# Substitutions in a minibinder against a bacterial alpha/beta hydrolase

The target was an alpha/beta hydrolase, or possibly one domain of it, from the candidate phyla of Bacteria.

Target sequence: MKNAIILHAMGNTPNDFWYPWLKSNLEQRGYDVWAPQLPDTNNPQISNWVPYIINNGKFNEDTILIGHSAGAAVILSVLEELKVKISQAIIVSGFSTYPGGDGILKPIYDWEKIRNSAEEIVIINSDDDPYGHNDTRGRIMFDMLDMPNSAQIILKKQGHMGTEEFNQEYKKFPLLLRLVK

The starting design was a 67-residue minibinder: MIRVYPRKDDGRRYRLALKELDDDDDDDDGKRYRIEIYDEDGDLVATARDFVFSPDDDDDIIIYVDV

Modelled complex:
Amino acid sequence: MKNAIILHAMGNTPNDFWYPWLKSNLEQRGYDVWAPQLPDTNNPQISNWVPYIINNGKFNEDTILIGHSAGAAVILSVLEELKVKISQAIIVSGFSTYPGGDGILKPIYDWEKIRNSAEEIVIINSDDDPYGHNDTRGRIMFDMLDMPNSAQIILKKQGHMGTEEFNQEYKKFPLLLRLVK
Amino acid sequence: MIRVYPRKDDGRRYRLALKELDDDDDDDDGKRYRIEIYDEDGDLVATARDFVFSPDDDDDIIIYVDV
């Protein structure tokens, strides 16, 4: 059975922004969709998000893994831990570095292990992300992946692609839906 | 407008093609396209995934594809 996982941003729920819209549309395509409420949502840490996702998620060669912001950043650590190669990862407003560090980031990644853990990795950035998770930051990640079947998609003036702080409801994301295998 | 570039500029020439994907459900969200990248010999060397845009969402989209 095809399955998809949707990982929300810091301080959010699976019912925010485009997450429930995407879940519903993927279910109509026949996906079994898991959009969990991640633990300690206002304080994302590798030490709790990664074990939670690995221990409760279903991962196989047909799995689609989608994350937003902190939920996108954590995908790097999840892929690094996987014992199987999934179908696709989509990293929305993601990042692999942050000034001063971040609890959802590792200091160093095994990029070879990451690139071998998914058949395809897609990075989506907006050029004007107010948190700095823009196309320049995403390009660093894209260059480290250095793999066939990967792409960076840069949107103009789409902000964070969902954020309460900057009044972006972003209840639909048609391009993202089309990018899912 | 949709612009597609190779991630690395290796000096080689590539031909990009937009393959319109047929699906009646796409008319509400725009046209579905698959970006295909061919080398000078006409061989397919990379694809970008399907994407869609609607007439009301005409922001610039830039896609970098690893070839």

The site lay toward the target's C-terminus. It included a helix bearing R139, F142 and D143, a loop from D146 to P148, a strand from N149 to L155, and another helix bearing L175, R178 and L179. Below, positions up to 67 belong to the binder and all higher ones to the target.

Every structure and outcome here was computed, and none was confirmed by experiment. Each variant was built on the running best and compared with it, beginning with the starting design, which the model could not place reliably on the target.

## R49→Q

This substitution replaced a positively charged loop residue with a neutral amide. R49 had no dependable contacts, since the binder's placement was uncertain.

Set against the running best, the R49→Q variant was a weaker predicted binder and was dropped. Its placement was also uncertain, so no contact could explain the decline.

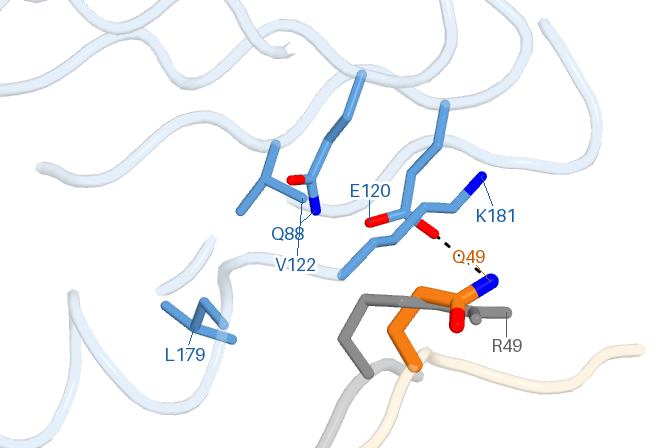
R49→Q is shown near target residues E120, L179 and K181, with the old side chain gray, the new one orange and the target's residues blue. Each close-up shows one of several predicted models, with close polar atoms joined by dashes; some don't hold up in repeat predictions, and the text doesn't count them.

## Y64→W

Y64, in the binder's sixth strand, had no established partner on the target. Tryptophan offered a larger aromatic surface.

With Y64→W included, the binder was expected to underperform the running best, and tyrosine stayed. The larger ring brought no settled binding mode, leaving the cause unknown.

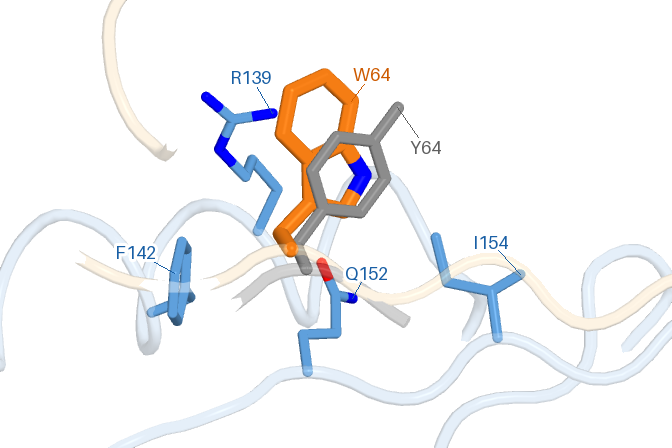
Y64→W is shown with target residues R139, F142, Q152 and I154.

## Y64→T

The same tyrosine, still without a known partner, became threonine, a small, beta-branched residue well suited to strands.

Per the model, Y64→T probably impaired recognition of the target, and it was discarded. Neither enlarging nor shrinking this side chain had helped, but the complex remained too uncertain to say why.

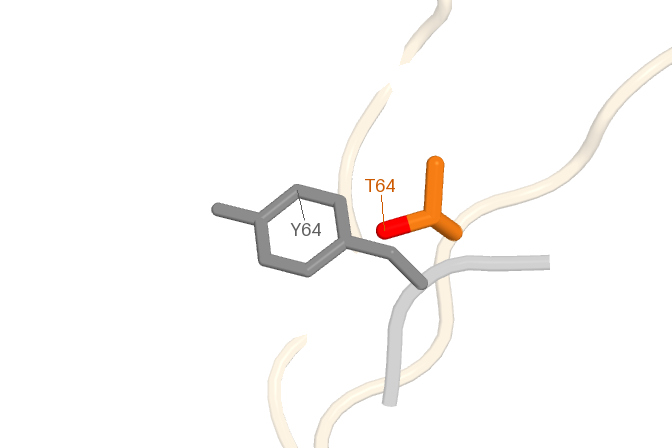
Y64→T is shown with the old binder laid onto the new pose and no target residue close enough to draw.

## K8→R, F51→M, Y64→T and D66→S

This variant kept a positive charge at loop position 8, removed aromatic rings from the fifth and sixth strands, and removed an acid from the sixth. None of the old residues had reliable contacts.

From what the model said, the combination likely diminished binding, so it was set aside. The binder still lacked a convincing position, and the loss could not be assigned to any one substitution.

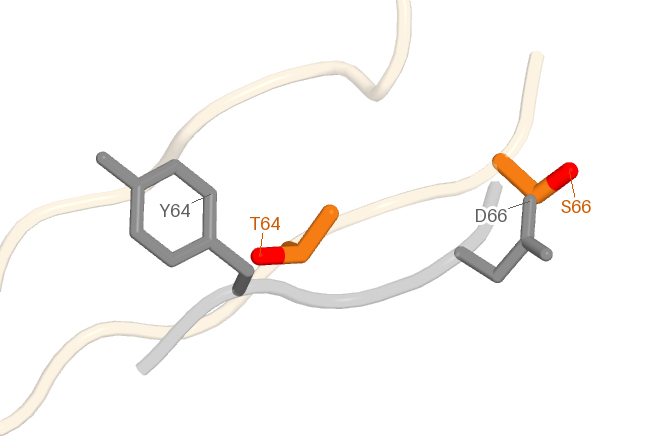
D66→S and Y64→T are shown with the old binder laid onto the new pose and no target residue close enough to draw.

## V65→L

V65, also in the sixth strand, had no defined contact. Leucine kept the position hydrophobic while lengthening the side chain.

With V65→L, the modelled binder appeared to bind less tightly, and valine was retained. Leucine favors strands less than valine does, but without a trustworthy complex that explanation was only a guess.

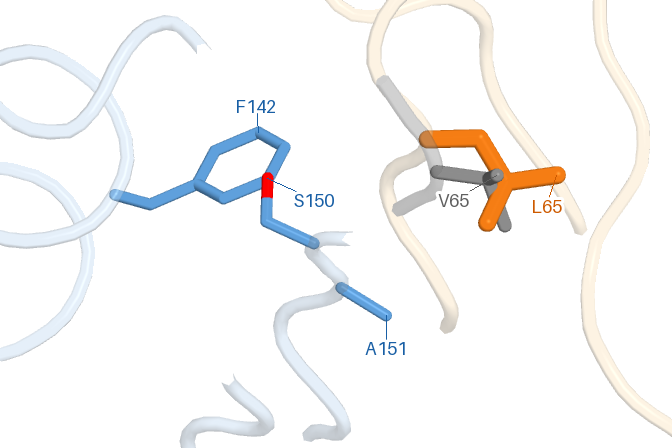
V65→L is shown with target residues F142, S150 and A151.

## K8→E, T47→V, V52→I and D59→P

These substitutions reversed a loop charge, added hydrophobic character to the fourth and fifth strands, and put proline in another loop. The old residues had no contacts that could be trusted.

Set against the running best, this variant was a stronger predicted binder, and all four substitutions were carried forward.

The binder now had a defined position. I52 lay against the target's R178 and hydrogen-bonded to it through its own backbone, while P59 rested on L155 and Q158. V47 made no lasting contact, and E8 sat near the like-charged D143. Proline may have stiffened its loop and isoleucine may have added useful surface, but neither was tested alone.

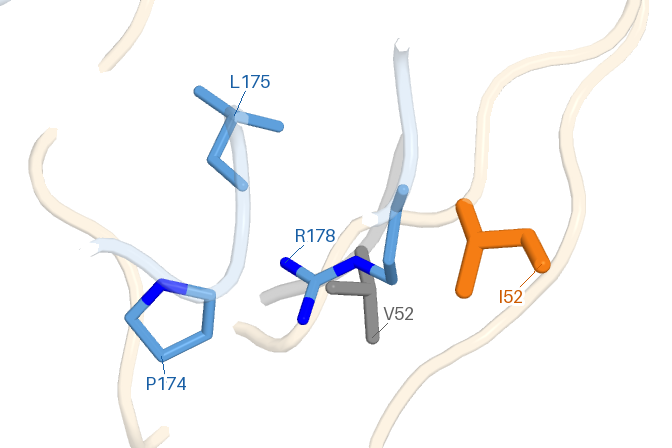
V52→I is shown with target residues P174, L175 and R178.

## I62→F

I62, in the sixth strand, formed a backbone-to-backbone hydrogen bond with the target's I154. The substitution gave it an aromatic side chain.

With I62→F included, the binder was predicted to track the running best closely, and the change was not adopted. F62 kept the backbone bond and also leaned on K156. The position probably contributed mainly through strand pairing, which many side chains can support.

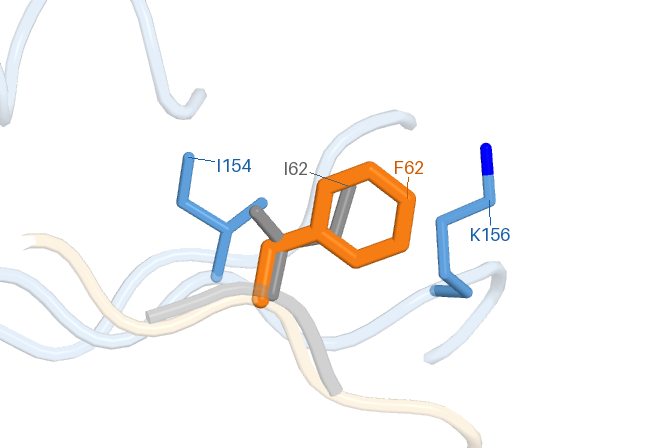
I62→F is shown with target residues I154 and K156.

## D9→K

D9 was a loop residue with no steady hold on the target. Lysine reversed its charge and extended its reach.

Per the model, D9→K probably enhanced recognition by a large margin, and this variant became the running best.

K9 formed a salt bridge with the target's D146, and E8 was no longer close to D143. The binder's R7 exchanged a backbone hydrogen bond with R139 for a bond to the backbone of D143, while D58 replaced I61 against L175. The likely reason for the gain was charge complementarity: an acidic loop had faced an acidic patch, and lysine supplied a partner for it.

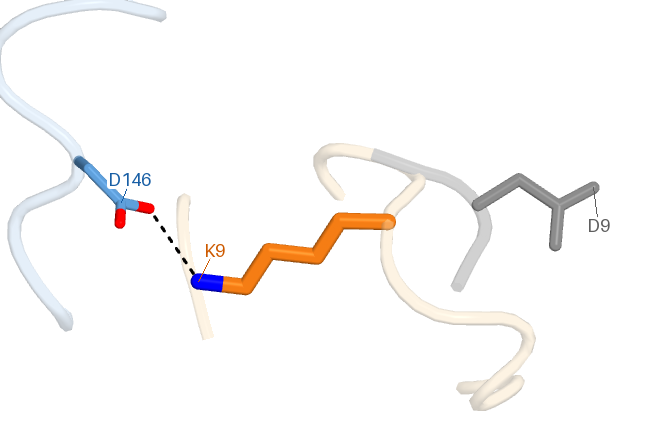
D9→K is shown with target residue D146, the old binder laid onto the new pose.

## D50→S, I52→S, P59→I and D66→N

Loop residue D50 had no persistent contact, I52 engaged the target's R178, and P59 touched L155 and Q158. D66 lay against F142 and M147 and bonded to the backbones of M147 and S150, close to the like-charged D146. This variant neutralized both acids, made position 52 small and polar, and removed the proline.

From what the model said, the set likely diminished binding, and it was not kept.

S50 stayed free, S52 and I59 kept their predecessors' partners, and N66 still met F142, M147 and S150. Elsewhere, R49 reached E120 and K181, while R7 moved against R139 and lost both its salt bridge with D146 and its bond to the D143 backbone. That weaker grip on the acidic patch may have mattered, though no single substitution could be blamed.

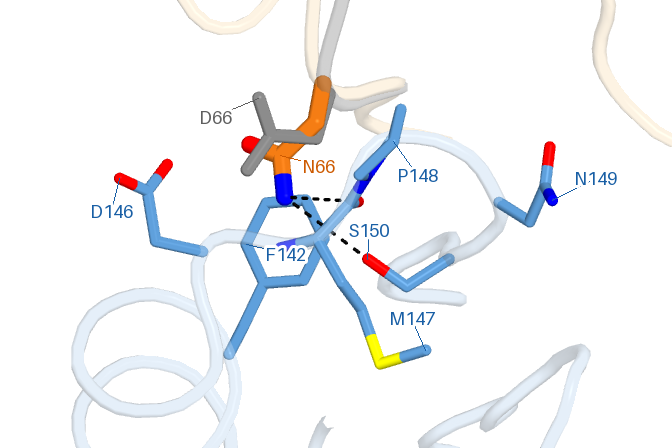
D66→N is shown with target residues F142 and D146 through S150.

## I61→V

I61, in the sixth strand, rested against the target's L155. Valine shortened it by one carbon.

With I61→V, the modelled binder appeared to bind just as tightly, and isoleucine stayed. V61 still reached L155, and the binder's F51 gained contact with L175 and L179. Either branched aliphatic residue seemed adequate for this hydrophobic surface.

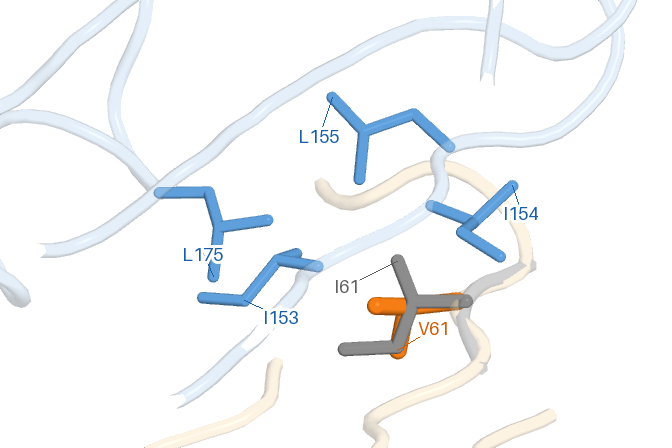
I61→V is shown with target residues I153, I154, L155 and L175.

## D66→N

Here the amide was tried alone. D66 touched the target's F142 and M147 and bonded to the M147 and S150 backbones, with its negative charge near D146.

Set against the running best, the D66→N variant was a stronger predicted binder and was carried forward.

N66 kept those contacts and added hydrogen bonds to the side chain and backbone of D146, plus a backbone bond with N149. I61 also met I153. Asparagine probably helped by replacing a repelling charge with a hydrogen-bond donor of similar shape. The earlier loss with N66 therefore probably came from the substitutions that accompanied it.

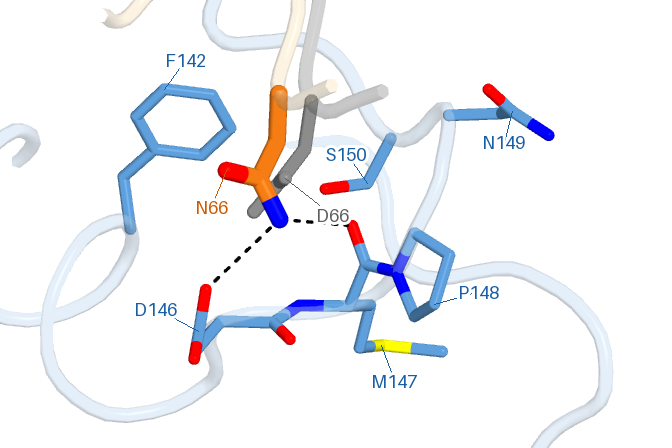
D66→N is shown beside target residues F142, D146, M147, P148, N149 and S150.

## A48→T, D56→A, D57→E and I62→T

Loop residues A48, D56 and D57 had no regular target contacts, while I62 paired with the I154 backbone. The variant removed one acid, lengthened another and introduced two threonines.

With these substitutions included, the binder was expected to outbind the running best, and all four were kept.

T62 preserved the strand pairing, T48 only grazed N149, and A56 and E57 remained free. Unchanged binder residues gained contacts: R49 with E120, F51 with L179, and F53 with L175, although I61 left I153. The benefit may thus have come indirectly from better seating, with no substitution individually responsible for certain.

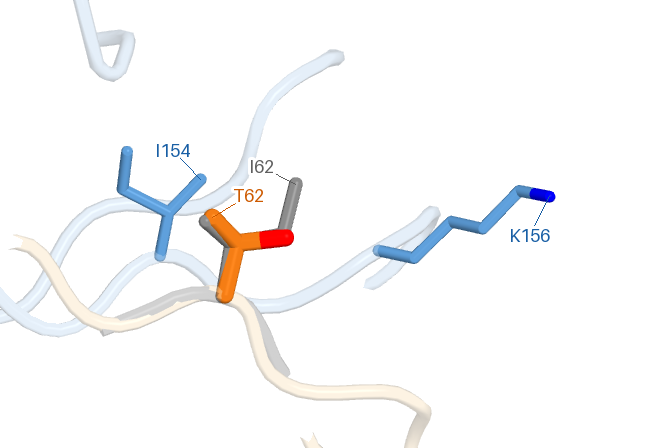
I62→T is shown with target residues I154 and K156.

## D58→S

Loop residue D58 lay against the target's L175 and formed a salt bridge with R178. Serine removed the charge and shortened the side chain.

Per the model, D58→S probably impaired recognition severely, and the aspartate was retained.

S58 only brushed L175. The binder also lost the I52 backbone bond to R178 and the contacts of F51 with L179 and I61 with L175. E57 took up a salt bridge with R178, evidently without making up the loss. D58 probably anchored this whole region against the target helix.

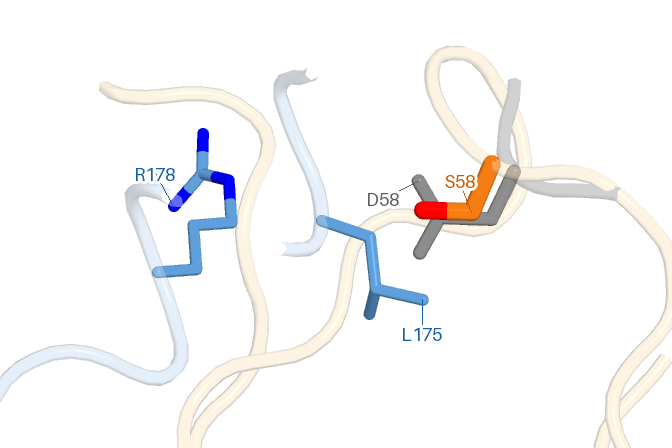
D58→S is shown with target residues L175 and R178.

## F51→I

F51, in the fifth strand, pressed against the target's L179. Isoleucine was also hydrophobic, but shorter and without a ring.

From what the model said, F51→I likely diminished binding, so phenylalanine stayed.

I51 made no sustained contact. F53 and I61 lost L175, and R49 shifted from E120 to K181, while E57 paired with R178 and I63 met I153. The ring probably provided the reach needed to seat neighboring hydrophobic residues against the helix.

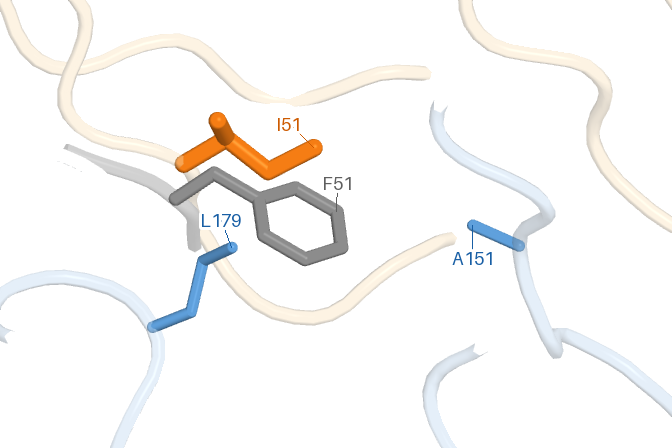
F51→I is shown with target residues A151 and L179.

## L16→A

L16, in the binder's second strand, had no consistent contact with the target. Alanine cut its side chain to a methyl group.

With L16→A, the modelled binder appeared to bind more tightly, and the substitution was carried forward.

A16 made no steady contact either, but V47 gained a backbone hydrogen bond to the target's N149, and R49 reached K181. A small adjustment within the binder was plausible, though the contacts offered no direct explanation.

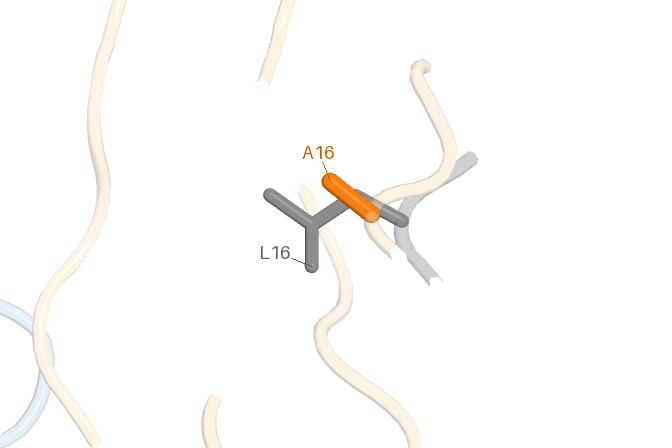
L16→A is shown with no target residue close enough to draw.

## K9→H, I52→V, I61→Y and Y64→S

K9 formed a salt bridge with the target's D146, I52 held R178, and I61 touched L155 and L175. Y64 covered F142 and I154 and paired with the Q152 backbone. The variant put a mostly neutral residue at 9, shrank positions 52 and 64, and enlarged 61.

Set against the running best, this variant was a far weaker predicted binder and was discarded.

H9 lost the salt bridge. V52 still touched R178 but lost the backbone bond, Y61 traded L175 for I153, and S64 kept F142 and Q152 but lost I154. R7 gave up F142 and its salt bridge with D143 and moved to P148, while Y5 met R139. Loosening at the acidic patch was a plausible cause, but the four effects could not be separated.

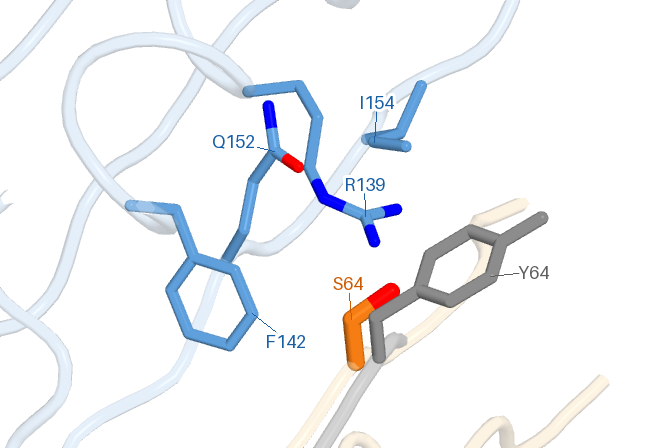
Y64→S is shown with target residues R139, F142, Q152 and I154.

## What the predictions favor

The best design was the L16→A variant, which also carried K8→E, D9→K, T47→V, A48→T, V52→I, D56→A, D57→E, D59→P, I62→T and D66→N. It was predicted to bind far better than the start, with a confidently modelled interface.

Its sequence was: MIRVYPREKDGRRYRAALKELDDDDDDDDGKRYRIEIYDEDGDLVAVTRDFIFSPAEDPDITIYVNV

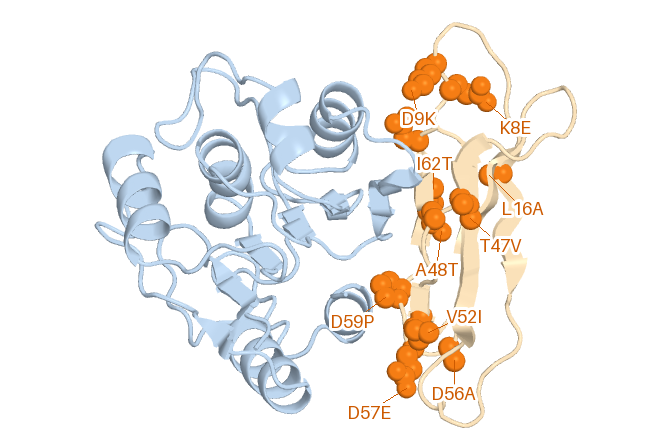
The whole final complex is shown with the target pale blue, the binder pale orange and the side chains that differ from the start as orange spheres.

The predictions favored a binder strand paired with the target's, with backbone bonds from binder positions 60, 62, 64 and 66 to K156, I154, Q152 and N149/S150, respectively. Position 62 tolerated varied side chains. Hydrophobic residues flanked this pairing: F51 on A151 and L179, F53 on L175, isoleucine or valine at 61 on L155, and Y64 on F142 and I154. P59 and I52 also met the target, though their individual worth was never isolated.

Charge mattered at both ends of the interface. The target's D143 and D146 favored basic residues at binder positions 7 and 9 and a neutral hydrogen-bond donor at 66, while R178 favored aspartate at 58. The predictions argued against acids at 9 or 66, against removing the charge at 58, and against giving up the reach of the ring at 51.